# Fitting an antibody Fv to an anti-sigma factor antagonist

The starting design was an antibody Fv, made of a VH and a VL chain, set against a largely helical face of an anti-sigma factor antagonist from an Aeromonadales bacterium. All structures and binding outcomes here are computed predictions, not measurements.

Target sequence, possibly one domain of the protein: MGISVNISGDKKTATIKVNGRFDFSLHNEFRKSYKDVDMTSGQYLVDLSGTDYLDSSALGMLLLLKEQADSQSCSVKLTGFTDEIKEILVIASFDKIFTLG

Starting design: VH: EVQLQESGPSLVKPSQTLSLTCSVTGDALISLIISWIRKFPGNKLEYMGYIDLFDNTLYHPSLKSRISITRDTSKNQHYLQLSSVTTEDTATYYCANLQFDYWGEGTLVTVSA VL: DIVLTQSPATLSVTPGDSVSLSCRASQSIDDNLHWYQQKSHESPRLLIKYATTLQSGIPSRFSGSGSGTDFTLSINSVETEDFGMYFCQQDYKELPTFGGGTKLEIK

This is the structural model for those sequences.
Amino acid sequence: MGISVNISGDKKTATIKVNGRFDFSLHNEFRKSYKDVDMTSGQYLVDLSGTDYLDSSALGMLLLLKEQADSQSCSVKLTGFTDEIKEILVIASFDKIFTLG
Amino acid sequence: EVQLQESGPSLVKPSQTLSLTCSVTGDALISLIISWIRKFPGNKLEYMGYIDLFDNTLYHPSLKSRISITRDTSKNQHYLQLSSVTTEDTATYYCANLQFDYWGEGTLVTVSA
Amino acid sequence: DIVLTQSPATLSVTPGDSVSLSCRASQSIDDNLHWYQQKSHESPRLLIKYATTLQSGIPSRFSGSGSGTDFTLSINSVETEDFGMYFCQQDYKELPTFGGGTKLEIK
């Protein structure tokens, strides 16, 4: 399974873990992991520890999550990424939009 | 504010190569991934392709033998080349960002002898 | 390729009428269907993402519904600025495709 999601008991944190290549093949699973999450003033945590590959489709998927999170007054944190993926995120200016952990 | 602007010749002869530039101003994130779309006479839209941050391309299968999309990140410009054009390539050509919420004004290219 | 079929090709209405525009996909695309408006001599304008999500700045008289293969764009009480072309677009597969469009024109 490429995407797993866990909502904390207090409904303040939704953790989305990406396993395998974070590319277009995951676009439906990724959106399904968060589209029905009913959370206010919480945090989405995207755990990238299961992937070492990220492409432009993945950047678009993260931006869509950010759009929903903003509508819910939620933050989005990206974590667990390799140094190579961090460099991609910084080049794309994602450090100015997301919290990078 | 974000602006996308297509530029290039408005008239191209059959068998030549159509070359267009998309210039992006404003937000550097928007300029990273730009798609090309064209609208034919009769209002049909066709997605043509894009180039990503890693210089990987996605092209419409019917265009794959004739299309080349490239970019110059230092200039915030993306380039479209379509070789061996025919009158059936007459269309308005647009560039748009990844989310398709910003589009250029479009440029009409007529292919005519 | 996923083919999107829009109907009708042309819809002639009087301002104040309410209308529905259809988009049918050749296979299920879940809710990966987006709607655009294009007025004469303008670029396309995104109205609705993911079948139902109204975009910021778009009047509330626009709404979308459907999933799977059958999708509808509704305009409640058409205004004069609404006349133009309407396109659906899918991104369920990596290669996006567009419908053939519906022209909304004044009767």

Numbering is sequential along each chain and follows no antibody scheme. Binder residues are marked VH or VL, and all others belong to the target.

VH supplied mainly nonpolar contacts. VH Leu29 rested against Ala92 and Phe94, VH Leu32 against Ala92, VH Ile33 against Ser56, VH Phe54 against Ile88, and VH Gln99 against Leu64. The VL side was more polar, with salt bridges from VL Asp31 to Arg31 and Lys35 and from VL Lys49 to Glu67. VL Asn32 hydrogen-bonded to Asn28, and VL Tyr92 made a backbone hydrogen bond with His27. VL Tyr50 covered Arg31 and Leu64, while VL Glu94 lay against Phe24.

Each step modified the current lead, meaning the best design up to that point.

## 1. VL Asp31Gln

VL Asp31, in CDR-L1, formed salt bridges with the target's Arg31 and Lys35. In the prediction, replacing it with glutamine appeared to compromise binding, so the starting design remained the lead.

The glutamine only grazed Arg31. Elsewhere, VL Asn32 gained a hydrogen bond to His27 and VH Leu29 came away from Ala92. A neutral amide cannot form a salt bridge, so the likely cost was the loss of negative charge beside this basic patch.

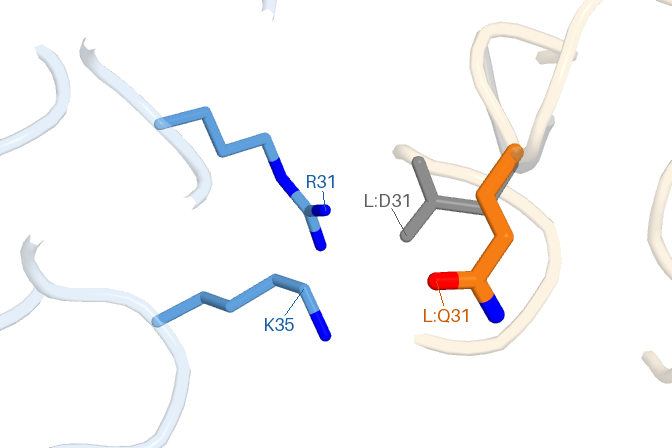
VL Asp31Gln is shown near Arg31 and Lys35, with the old side chain in gray, the new one in orange and the target's residues in blue. These views use one predicted model apiece and draw its polar contacts as dashes; the text goes by what most predictions agree on, which may be fewer bonds.

## 2. VL Glu94Tyr

Tyrosine replaced the CDR-L3 glutamate that lay against Phe24. Compared with the current lead, predicted binding was far weaker, and the substitution was dropped.

The variant could not be placed reliably on the target, so its contacts offered no explanation. An aromatic ring beside a phenylalanine sounds attractive, but it may have been too bulky here, or the glutamate's charge may have mattered.

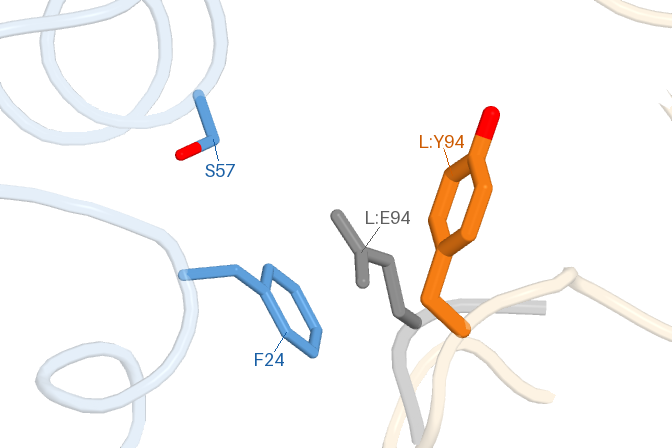
VL Glu94Tyr is shown with the target's Phe24 and Ser57.

## 3. VL Lys93Ile

The neighboring VL Lys93, which only brushed Phe24, became isoleucine. Computed binding was essentially unaltered, and the lead kept its lysine.

Isoleucine made the same glancing contact. This position probably engaged the target too little for a more hydrophobic side chain to matter.

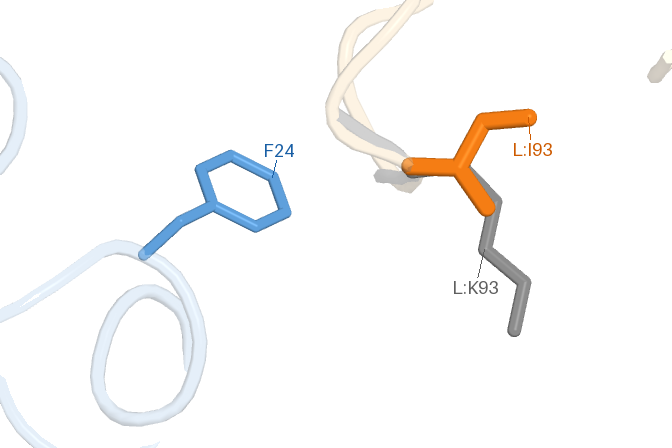
VL Lys93Ile is shown with the target's Phe24.

## 4. VH Phe54Tyr and VL Tyr50Thr

VH Phe54 in CDR-H2 rested on Ile88, and VL Tyr50 in CDR-L2 covered Arg31 and Leu64. Changing them to tyrosine and threonine, respectively, made predicted binding much weaker, and neither substitution was kept.

No dependable pose emerged. The added hydroxyl may have been awkward beside nonpolar Ile88, and threonine may have been too short to replace a ring, but the effects could not be separated.

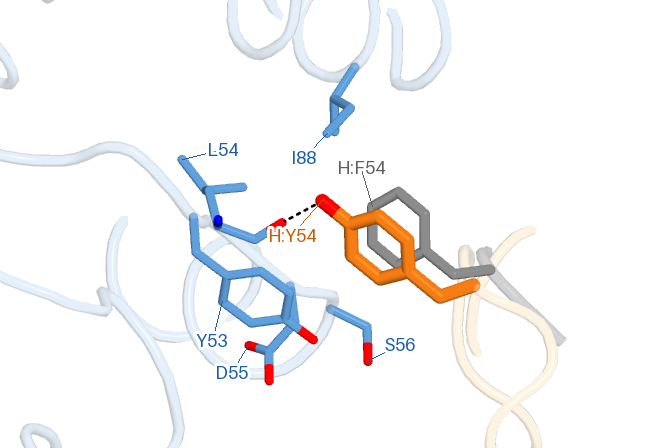
VH Phe54Tyr is shown with the target's Tyr53, Leu54, Asp55, Ser56 and Ile88.

## 5. VL Lys49Arg and VL Asp91Gln

The framework residue VL Lys49 formed a salt bridge with Glu67, while VL Asp91 in CDR-L3 lightly touched Phe24 and His27. With arginine and glutamine in their places, binding was expected to be stronger than the current lead's, and this variant became the lead.

VL Arg49 preserved the salt bridge and also leaned on Leu64. VL Gln91 remained peripheral, and VL Tyr92 gained a hydrogen bond to Asn28. Arginine's broad, flat end plausibly added packing while retaining the charge, although removing the aspartate could also have contributed.

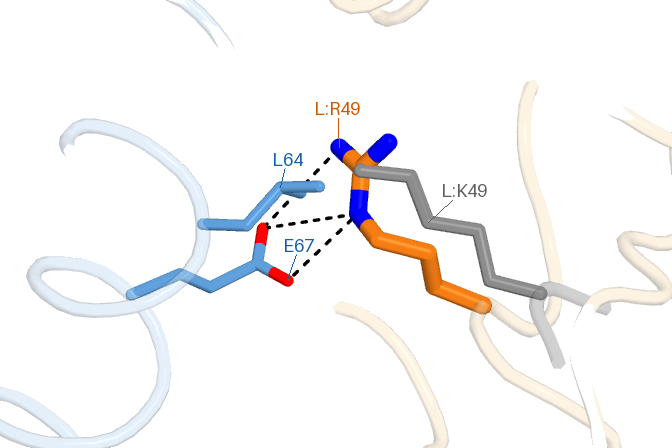
VL Lys49Arg is shown with the target's Leu64 and Glu67.

## 6. VH Ala28Leu and VH Gln99Leu

In the current lead, VH Ala28 in CDR-H1 skimmed Ser93, and VH Gln99 in CDR-H3 sat against Leu63. According to the modeling, changing both to leucine appeared to boost binding, and both were carried forward.

VH Leu99 nestled against Leu63 and Leu64, whereas VH Leu28 found no lasting contact. The hydrogen bond from VL Tyr92 to Asn28 disappeared. Matching a nonpolar side chain to a helix's leucines was the likelier source of the gain, though neither substitution was tested alone.

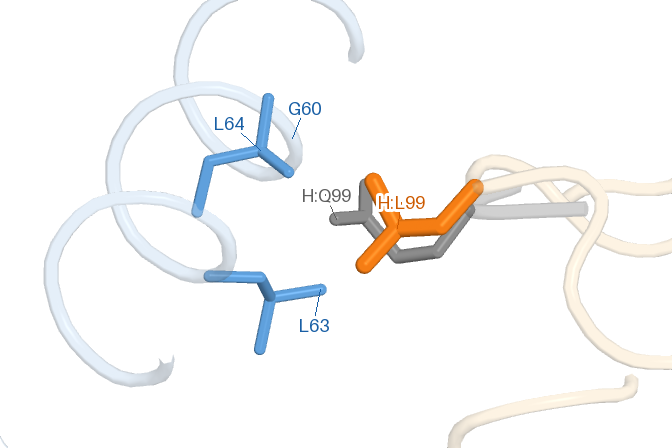
VH Gln99Leu is shown with the target's Gly60, Leu63 and Leu64.

## 7. VL Asp31Tyr and VL Glu94Met

Tyrosine replaced VL Asp31, the partner of Arg31 and Lys35, and methionine replaced VL Glu94 beside Phe24. Against the current lead, the pair was predicted to bind far more weakly and was set aside.

The Fv adopted a different pose, in which VL Tyr31 hydrogen-bonded to Glu87 and VL Met94 had no consistent partner. Together with steps 1 and 2, this suggested that one or both acidic residues helped hold the original orientation.

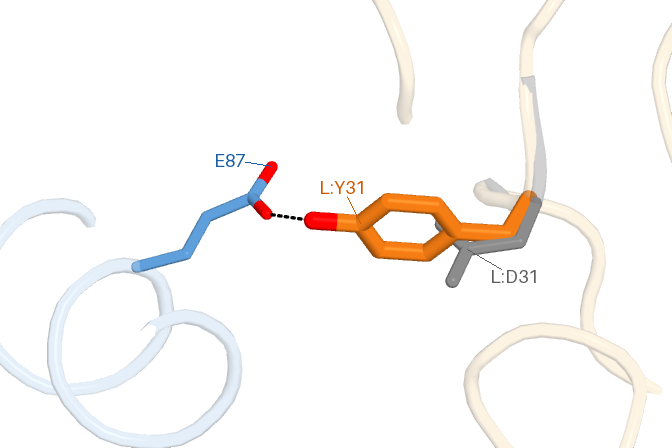
VL Asp31Tyr is shown with the target's Glu87, with the old binder laid onto the new pose.

## 8. VH Leu32Tyr

VH Leu32 in CDR-H1, which rested on Ala92, became tyrosine. The calculation gave about the same binding, so leucine stayed.

The tyrosine had no stable contact, but VH Ile30 now met Phe94, VH Asp52 met Ser56, and VH Leu53 took over at Ala92. This neighboring packing may have offset the loss.

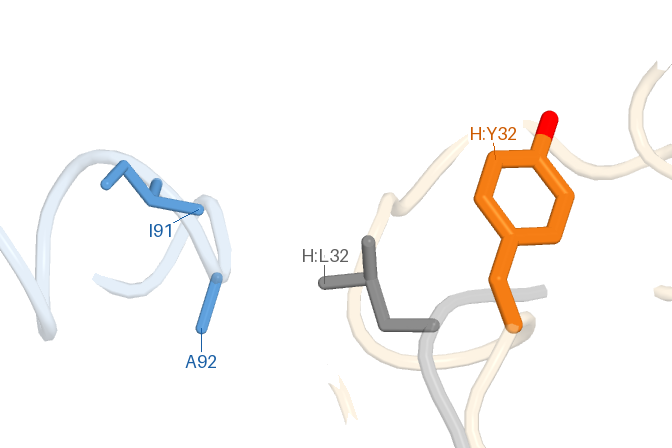
VH Leu32Tyr is shown with the target's Ile91 and Ala92.

## 9. VH Leu99Tyr

VH Leu99 lay against Leu63 and Leu64. Substituting tyrosine made little difference to predicted binding, and the lead was unchanged.

The ring pressed against Gly60 and Leu64, and the tyrosine hydrogen-bonded to the backbone of Gly60, which has no side chain to shield it. VH Leu32 also reached Leu59, and VH Asp52 gained packing and a hydrogen bond at Ser56. These additions may have been balanced by losing Leu63 and by the cost of removing water from polar groups.

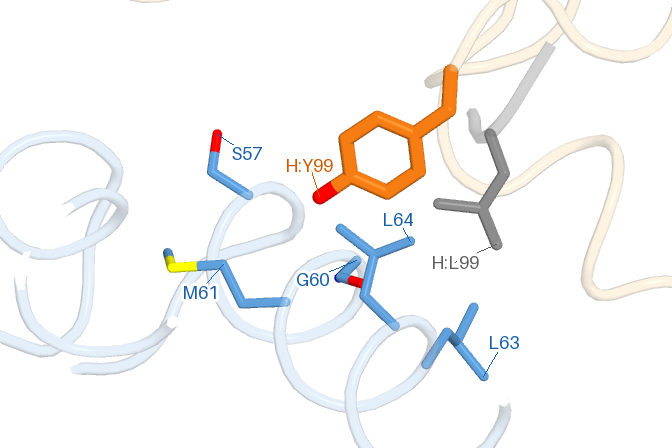
VH Leu99Tyr is shown with the target's Ser57, Gly60, Met61, Leu63 and Leu64.

## 10. VL Tyr92Leu

VL Tyr92 in CDR-L3 made a backbone hydrogen bond with His27 and leaned on Asn28. For the leucine variant, expected binding was on par with the current lead's, and tyrosine was retained.

Leucine only skimmed Phe24, His27 and Asn28. However, VL Asp30 now hydrogen-bonded to Asn28 and VL Asn32 to His27, while VL Gln91 settled against Phe24. Nearby residues again seemed to compensate.

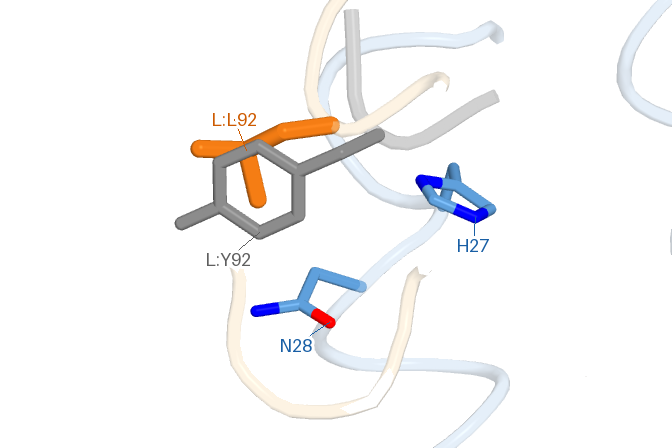
VL Tyr92Leu is shown with the target's His27 and Asn28.

## 11. VL Asp30Gln

VL Asp30 in CDR-L1 formed a salt bridge with Lys32 in the current lead. As modeled, glutamine here appeared to compromise binding severely, and it was not kept.

VL Gln30 made only faint contact with Asn28 and Lys32, and the adjacent VL Asp31 lost its salt bridge to Lys35. As in step 1, the target's basic patch seemed to need a charged partner, which a merely polar one could not replace.

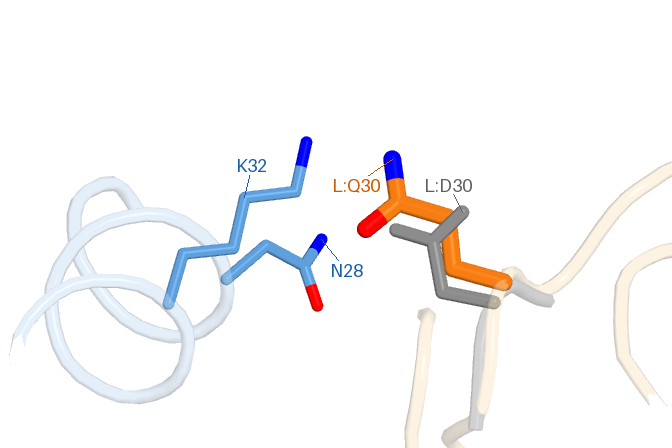
VL Asp30Gln is shown with the target's Asn28 and Lys32.

## 12. VH Ile33Arg

Arginine replaced VH Ile33, a CDR-H1 residue resting on Ser56. Relative to the current lead, predicted binding was stronger, and the variant took its place.

VH Arg33 hydrogen-bonded to Ser56 and Ser57. Around it, VH Asp52 gained packing and a hydrogen bond at Ser56, and VH Leu32 reached Leu59. Those neighboring contacts had also appeared in step 9 without a net benefit, which pointed to arginine's own bonds as the difference. Its long side chain offers serines the hydrogen-bond donors that isoleucine's lacks.

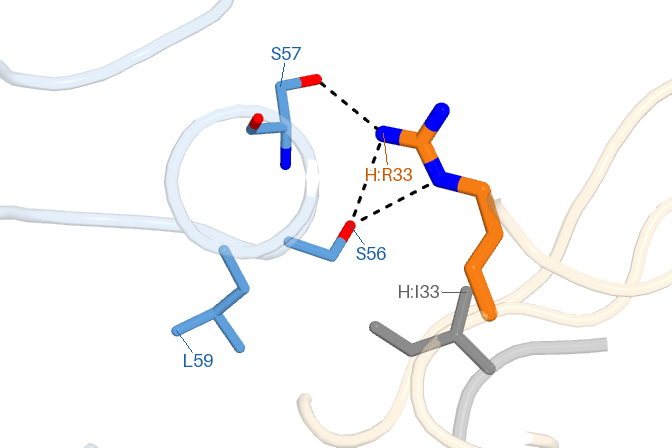
VH Ile33Arg is shown with the target's Ser56, Ser57 and Leu59.

## 13. VH Leu98Gln and VH Leu99Trp

In CDR-H3, VH Leu98 covered Gly60, and VH Leu99 met Leu63 and Leu64. With glutamine and tryptophan in their places, computed binding was weaker, so both leucines stayed.

VH Gln98 scarcely reached Ser56, Ser57 and Gly60. VH Trp99 spread across His27, Gly60 and Leu64 and hydrogen-bonded to the Gly60 backbone. VH Leu53 gained contact with Ala92, while VH Leu32 left Leu59. Since an aromatic ring at VH 99 had been tolerated in step 9, lost packing at VH 98 was a plausible cause, but tryptophan's greater bulk could not be excluded.

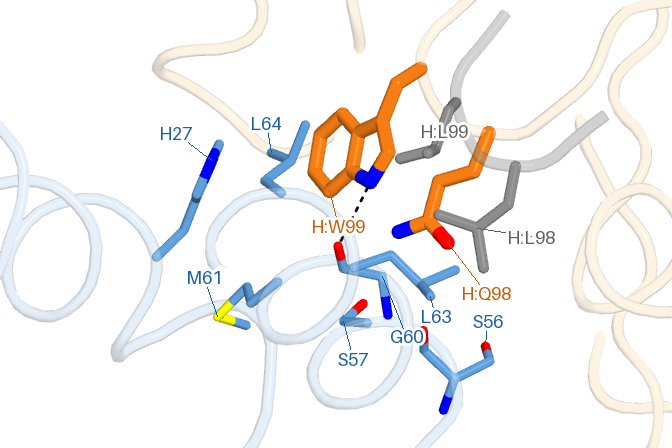
VH Leu99Trp and VH Leu98Gln are shown with the target's His27, Ser56, Ser57, Gly60, Met61, Leu63 and Leu64.

## 14. VH Leu53Thr

VH Leu53 in CDR-H2 sat against Leu59. Shortening it to threonine left predicted binding about the same, and the substitution was not adopted.

Threonine made no persistent contact, but VH Phe54 now touched Leu59, perhaps covering the surface that the leucine had vacated.

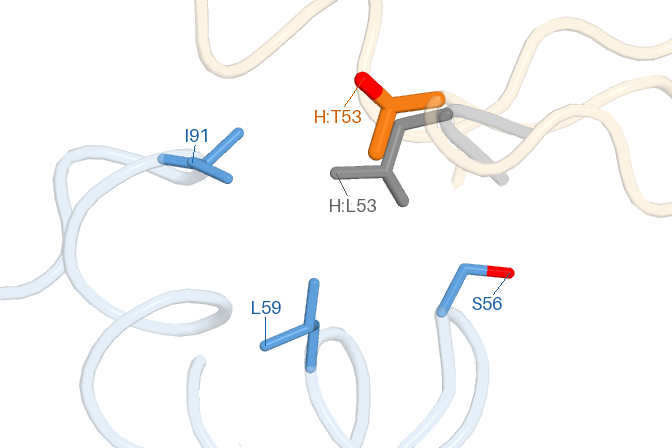
VH Leu53Thr is shown with the target's Ser56, Leu59 and Ile91.

## 15. VH Arg33Tyr and VL Asn32Gln

VH Arg33 hydrogen-bonded to Ser56 and Ser57, while VL Asn32 in CDR-L1 by now only brushed His27 and Asn28. With tyrosine and glutamine in their places, binding was expected to be far weaker than the current lead's, and both were discarded.

VH Tyr33 lay against Ser56 without arginine's hydrogen bonds, and VH Leu32 and VH Leu53 came away from Leu59. VL Gln32 did form hydrogen bonds to His27 and Asn28. The losses on the VH side probably dominated, although the paired change left that unproven.

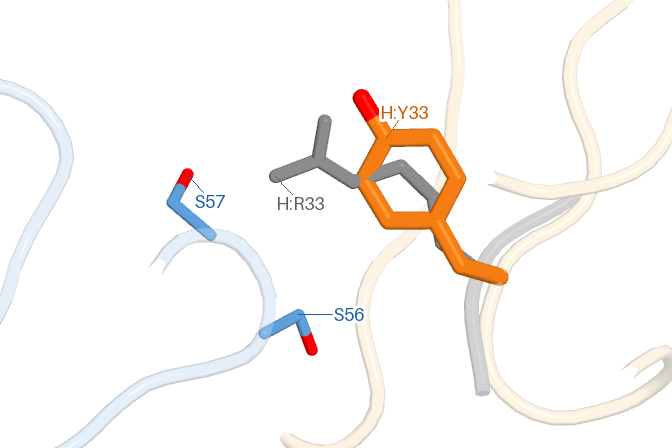
VH Arg33Tyr is shown with the target's Ser56 and Ser57.

## The final design

The best design was the lead from step 12, predicted to bind far more strongly than the start and modeled with a confident interface. It carried VH Ala28Leu, VH Ile33Arg, VH Gln99Leu, VL Lys49Arg and VL Asp91Gln.

Final design: VH: EVQLQESGPSLVKPSQTLSLTCSVTGDLLISLRISWIRKFPGNKLEYMGYIDLFDNTLYHPSLKSRISITRDTSKNQHYLQLSSVTTEDTATYYCANLLFDYWGEGTLVTVSA VL: DIVLTQSPATLSVTPGDSVSLSCRASQSIDDNLHWYQQKSHESPRLLIRYATTLQSGIPSRFSGSGSGTDFTLSINSVETEDFGMYFCQQQYKELPTFGGGTKLEIK

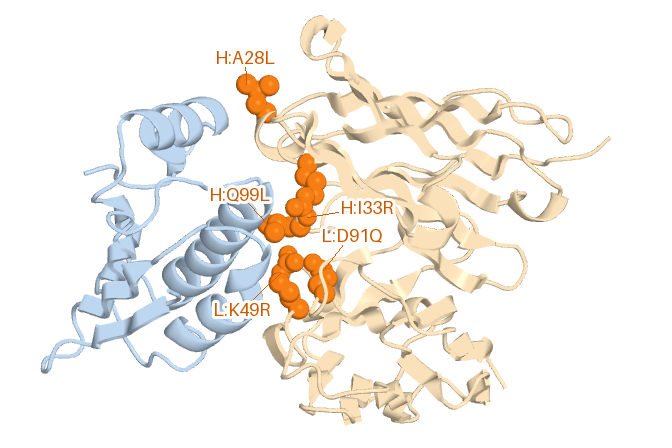
The whole final complex is shown with the target in pale blue, the binder in pale orange and the side chains that differ from the start as orange spheres.

## What this target wants from a binder

The predictions favored matching each patch of the target with its own chemistry. The basic patch around Arg31, Lys32 and Lys35 called for acidic side chains at VL 30 and VL 31. Ser56 and Ser57 suited a long hydrogen-bond donor, arginine, at VH 33, supported by VH Asp52. The helical surface at Gly60, Leu63 and Leu64 was well served by leucines at VH 98 and VH 99, with VL Arg49 spanning Leu64 and Glu67, though that evidence came mostly from paired substitutions. VH Leu29 and VH Leu32 extended the nonpolar cover over Leu59, Ala92, Phe94 and Ile97.

The predictions also favored keeping VL Glu94 beside Phe24, along with the aromatic rings of VH Phe54 and VL Tyr50, which were only changed together. VH 32, VH 53, VL 92 and VL 93 each tolerated the one replacement tried. The models argued against neutralizing the CDR-L1 aspartates, placing tyrosine at VL 94 and, less certainly, giving up the serine hydrogen bonds or the leucine packing of CDR-H3.